# Side-chain swaps in a minibinder against a bacterial transcriptional regulator

The target is a transcriptional regulatory protein from Pseudomonadota, possibly a single domain of it. Its site is mostly helical and rich in charged side chains, with a short stretch of loop.

Target sequence: MSRDEKARDTYKRLLESAARVVGEDGYADASVSKITRLAGVAQGTFYNYFETRQDVLDRLLPYMGRQMLDHIGRSLAHDLTGAEREEARFRAFFDYLNEHPAFYRILYEAEIFAPDAHDEHFRILVDGYKGALGRAVERGEIKGYSDQELEAVIYMLLSARSYLAMRYVHDGKGGTGPLPGHVIDAYVKFVTRGLFAAG

Starting binder, 77 residues: MKKRKLTKVEREVLQEEFEKYAEAAYKKIDENGNLSDSGANFYKSIIEEAKEEFKKAETEEEVLKLFYILFEIKYDV

Predicted complex (target, then binder):
């Protein structure tokens, strides 16, 4: 393994170990010593890659957020429209969360413990939704909303994910479970009747 | 959005990640039976342009914008 390959491997192990420690213990309890112990490196090695504890913590949400966005994009079928496409995005988010339980704490504690990463993550989601709902308006799938109202709707949809994950998915012990079918049904019914136009 | 300069190691790790997500986008383009050859080539040219722009990128902001191009393609196709 070349020196450059070893450096990339060590960087990735530190980042992944930090994600795991935050997922299990939360941001507040994620120490450099826990991270380096899990990564199998000396504590001084950490400081070759990150200036501070906060530096690695600030990278967790961007890292896992990209994985989540890639997962959602790969999960959307080619011919979905309107409410069907929104249902698929909603399901893909909870599928990712269930497969990657560390993401719950990395995402939802970030407002307090990694605020710049949190703000950037939600800016990304809002911009992506603006594109998606704008195309839905162009197709006639959404009617009767101004651009300003649609921006508020986007935050309503993102907020629903936060509270539904807290109530129905996170087990309080660092794990997650599947979103119950009746919760999915309620979400789909709500957006179908309130946001998307009938045919 | 922060204009933080990437370290060499960080940039190289992000480049590996970017290439993996670009491959996922190519796969989704190839799997879309509803795309014409010209439609598929259009999306592939955008991916190739993003790869070239990644070679010039120095900041986190510049790199993040390129990742979003890949995600938007996967969303469109």

Every structure and effect here is computed by a predictive model, not measured. All swaps are in the binder, and each variant is built on and compared with the running best.

## K74M

Does K74M make this binder stickier to the target?

Result: Yes, it is predicted to be stickier. In the binder's third helix, lysine touches target G73 and forms a salt bridge with target D70. Methionine gives up the bridge and lies against target G73 and R74. An uncharged chain may be a better neighbour for that arginine. K74M is carried forward.

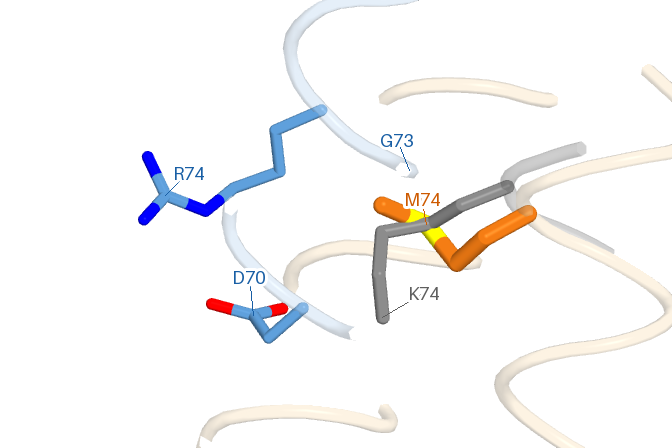
K74M beside target D70, G73 and R74, with the old side chain gray, the new one orange and target residues blue. Only one of the repeated predictions is pictured each time, with dashes for its possible hydrogen bonds; a bond that most other predictions lack is treated as absent in the text.

## E17W, N34H and D76Y

Do E17W, N34H and D76Y strengthen the binder's hold?

Result: No, predicted binding gets weaker. In the first helix, W17 trades a salt bridge with target R66 for contact with target L15 and Y63. Y76 rests on target R135 without the former bridge, and loop residue H34 meets target D79. The new packing may not repay the lost charge pairs.

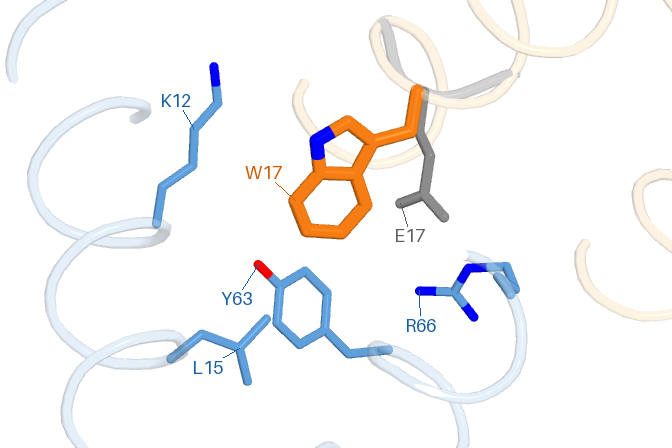
E17W with target K12, L15, Y63 and R66.

## Y21L, F67R and F71Y

If the binder carried Y21L, F67R and F71Y, would binding get stronger?

Result: No, it is expected to weaken instead. Binder positions 21 and 71 both lose contact with target R66. R67 and Y71 gain polar bonds to target D70, but R67 also brings positive charge near target R66. That arginine may prefer its original aromatic surroundings.

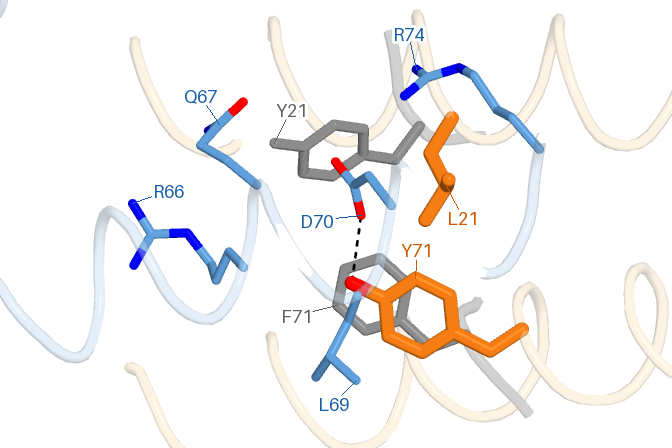
F71Y and Y21L with target R66, Q67, L69, D70 and R74.

## E10Q, E16D and F67R

Suppose the running best acquires E10Q, E16D and F67R: which way does binding move?

Result: Sharply downward, in the prediction. Neutral Q10 keeps contact with target Y11 but loses the salt bridge to target R59. The shorter D16 no longer bridges to target R8 and K12, and R67 again sits near target R66. Lost attraction and added repulsion could both contribute.

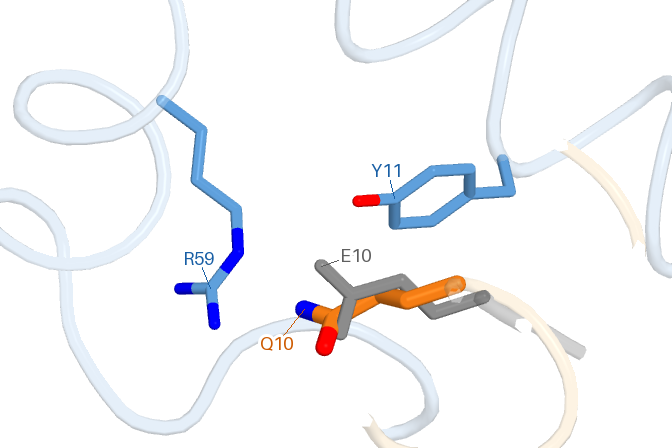
E10Q with target Y11 and R59.

## R4D, E10T and Y21Q

Do R4D, E10T and Y21Q make the binder stickier?

Result: No, it is predicted to be far less sticky. Beforehand, binder loop residue R4 lies near target R59, E10 pairs with that same arginine, and Y21 leans on target R66 and D70. The variant cannot be placed reliably on the target, so no new contacts can explain the drop.

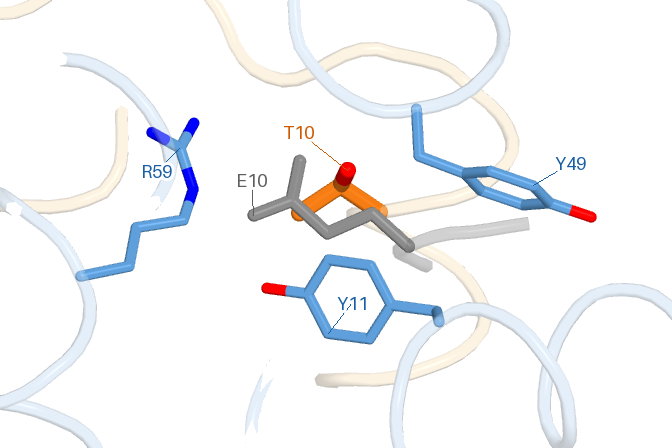
E10T with target Y11, Y49 and R59.

## N34S

Does N34S strengthen the binder's grip?

Result: No, computed binding stays roughly where it was. This loop asparagine only brushes target D79, and serine only brushes target H78, so there seems little to lose or gain.

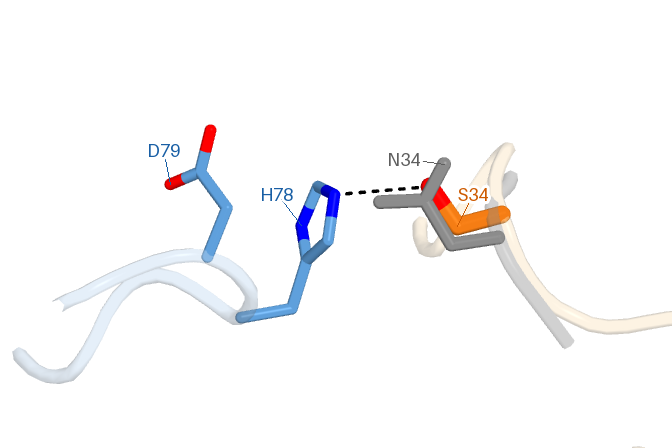
N34S with target H78 and D79.

## K28V

If the binder carried K28V, would it bind more strongly?

Result: No, modelled binding would weaken. From the first helix, lysine hydrogen-bonds to the backbone of target G73 and L76 and lies against target H78. Valine, short and unable to make those bonds, merely grazes target G73 and R74.

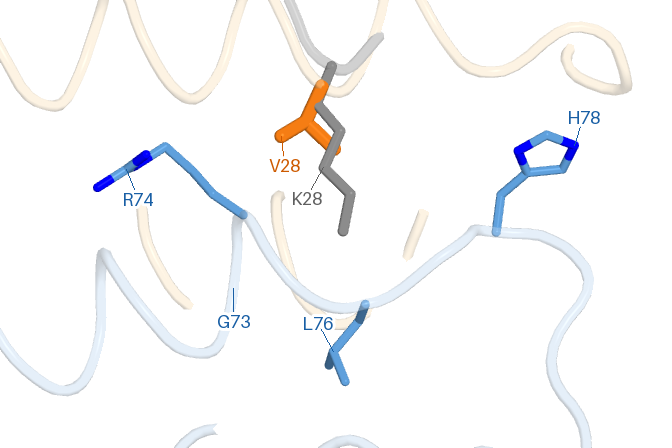
K28V with target G73, R74, L76 and H78.

## K28F, E31Q and D76E

Where would binding go if the running best acquired K28F, E31Q and D76E?

Result: Downward, the model predicts. F28 contacts target R74 and H78 but forfeits lysine's hydrogen bonds. Q31 stays marginal beside target H78, and E76 preserves the bridge to target R135. The missing hydrogen bonds are a plausible cause, though this variant does not isolate them.

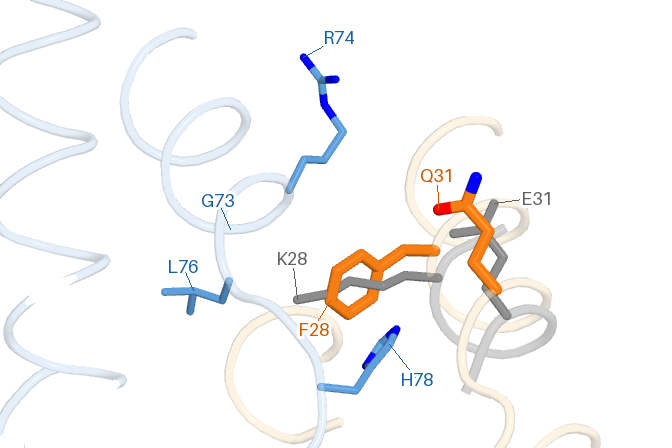
K28F and E31Q with target G73, R74, L76 and H78.

## Y75R

Does Y75R make the binder stickier?

Result: No, it is predicted to be about equally sticky. This third-helix tyrosine nestles against target L69, I72, G73 and L76 and hydrogen-bonds to the backbone of L69. Arginine loses all that and approaches the like charge of target R135. The contacts do not explain this tolerance.

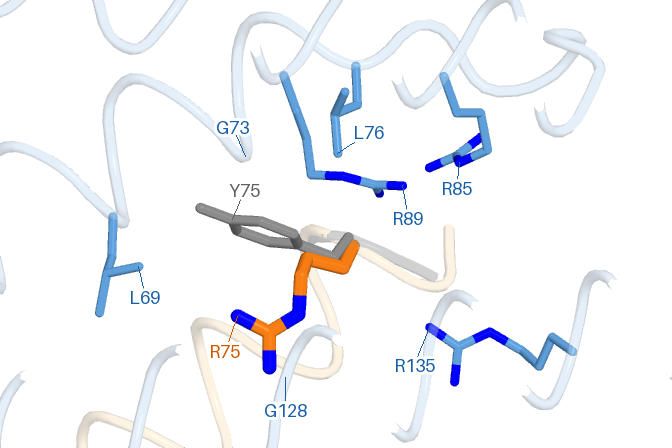
Y75R with target L69, G73, L76, R85, R89, G128 and R135.

## V13L, E31T and F71A

Do V13L, E31T and F71A strengthen the hold on the target?

Result: No, predicted binding gets much weaker. L13 keeps valine's contacts with target R8, Y11 and K12, and T31 gains a hydrogen bond to target H78. A71 loses the ring's packing against target R66, L69 and D70, while binder E16 loses its bridge to target K12. The missing ring is a likely, though unproven, contributor.

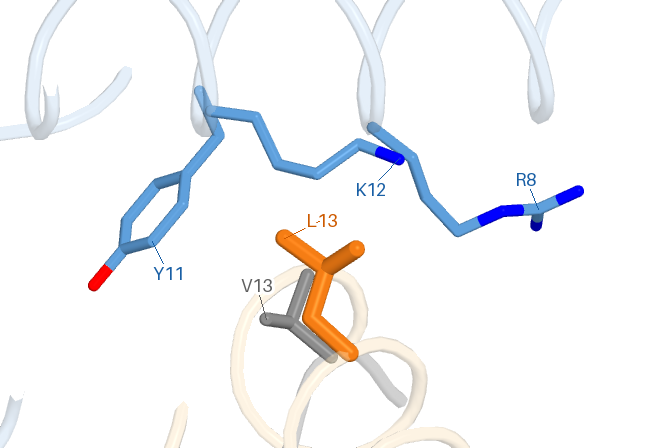
V13L with target R8, Y11 and K12.

## E12A

With E12A in place, would binding get stronger?

Result: No, it is expected to stay about the same. This first-helix glutamate pairs with target R8 but sits near negatively charged target D4. Alanine still touches that arginine, and the lost attraction and relieved repulsion may cancel.

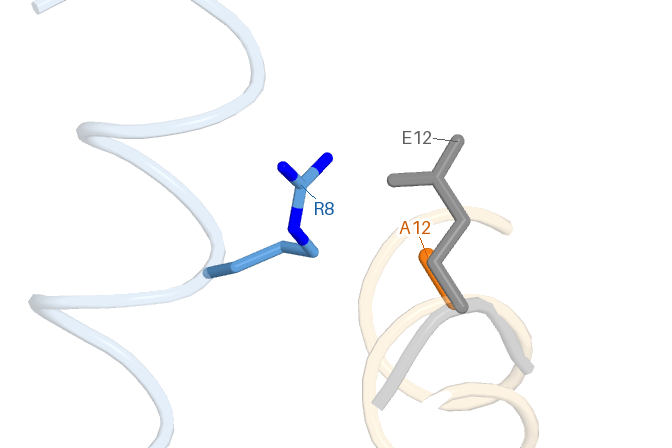
E12A with target R8.

## L14Y, Y21W and F67I

If the running best takes on L14Y, Y21W and F67I, which way does binding move?

Result: Far downward, by the prediction. Position 14 still only skims target R66, and W21 adds a hydrogen bond to target D70. I67 largely loses phenylalanine's contact with target R66, and binder M74 comes away from target G73 and R74. Together, the reshaped side chains may disturb how the helices fit.

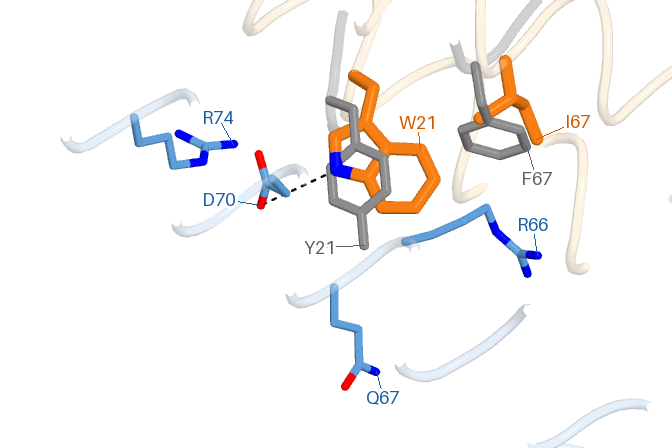
Y21W and F67I with target R66, Q67, D70 and R74.

## Y21A

Does Y21A make the binder stickier?

Result: No, it is about equally sticky in the model. Alanine gives up the ring's packing on target R66 and D70 and hardly reaches the target. The ring thus appears dispensable, which cautions against blaming its loss for the earlier drops.

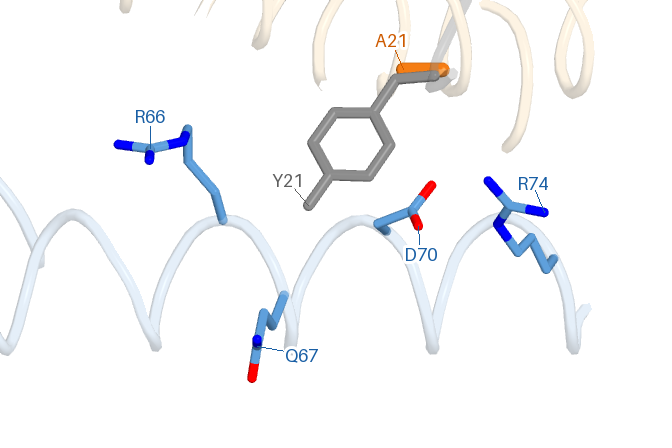
Y21A with target R66, Q67, D70 and R74.

## K28N

Does K28N strengthen how the binder holds on?

Result: No, computed binding gets weaker. Asparagine loses the bonds to the backbone of target G73 and L76 and scarcely meets target H78. Polarity alone seems insufficient: lysine's reach and amino tip probably matter together.

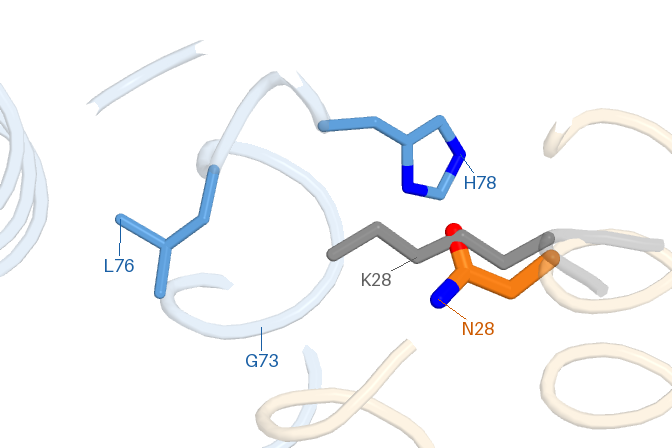
K28N with target G73, L76 and H78.

## E17R

If the binder carried E17R, would binding get stronger?

Result: No, it is predicted to weaken greatly. Arginine lies against target Y63 and hydrogen-bonds to its backbone, but the salt bridge to target R66 disappears, as does binder L64's contact there. Like the variant containing E17W, this suggests that target R66 favors an acidic partner.

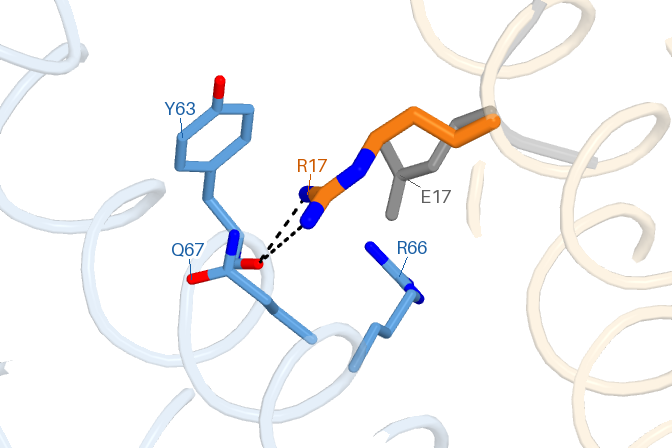
E17R with target Y63, R66 and Q67.

## E12Y

Should the running best acquire E12Y, where would binding move?

Result: Probably nowhere; the prediction stays flat. Tyrosine touches target R8 without glutamate's salt bridge, and binder K8 loses its bridge to target D4. Position 12 apparently accepts both small and large side chains.

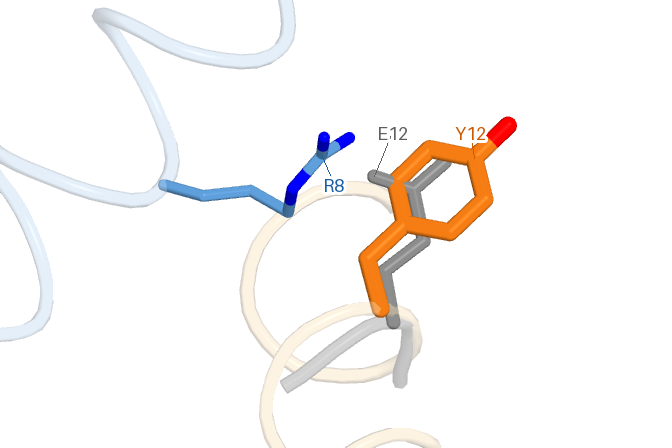
E12Y with target R8.

## L14M, N32Y and D76E

Do L14M, N32Y and D76E make the binder stickier?

Result: Yes, stickier, according to the prediction. In the binder's loop, Y32 keeps asparagine's contact with target H78 and adds packing and a hydrogen bond to target D79. M14 remains peripheral to target R66, while E76 loses the bridge to target R135. Tyrosine's longer reach plausibly helps, but no variant tests it alone. All three swaps are carried forward.

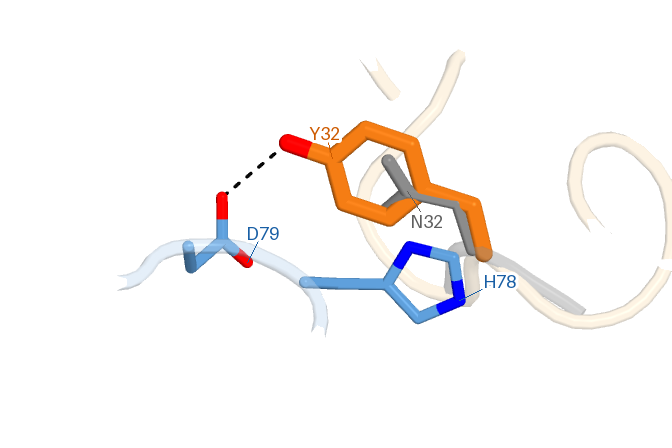
N32Y with target H78 and D79.

## The final design

The overall best carries L14M, N32Y, K74M and D76E. It is predicted to bind far better than the starting design, with a confidently modelled interface.

Final sequence: MKKRKLTKVEREVMQEEFEKYAEAAYKKIDEYGNLSDSGANFYKSIIEEAKEEFKKAETEEEVLKLFYILFEIMYEV

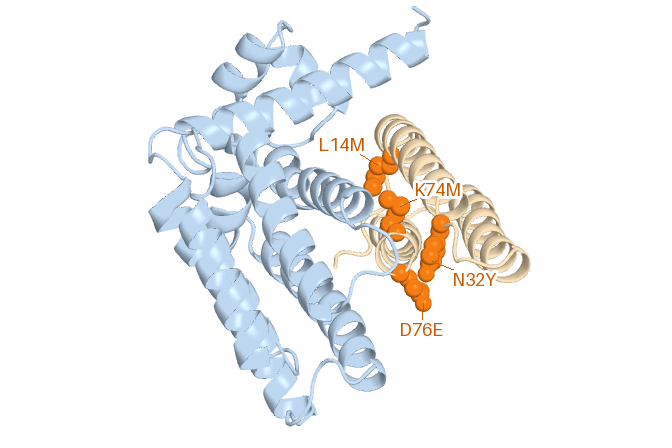
The final complex, with the target pale blue, the binder pale orange and side chains that differ from the start as orange spheres.

## What this target wants

The predictions favor acidic side chains on the binder's first helix, facing the target's positive charges. The clearest case is E17 opposite target R66. Support for E10 opposite target R59, and for E16 opposite target R8 and K12, comes only from combined swaps, as does support for phenylalanines at binder positions 67 and 71 around target R66.

Toward the target's loop, they favor lysine at binder position 28 to reach the backbone, methionine over lysine at 74, and possibly tyrosine at 32 against target H78 and D79. Binder positions 12, 21, 34 and 75 tolerate the single swaps tried.

They disfavor reversing the charge at 17 or replacing lysine at 28, along with combinations that strip away the acids at 10 and 16, put arginine at 67, or remove the ring at 67 or 71.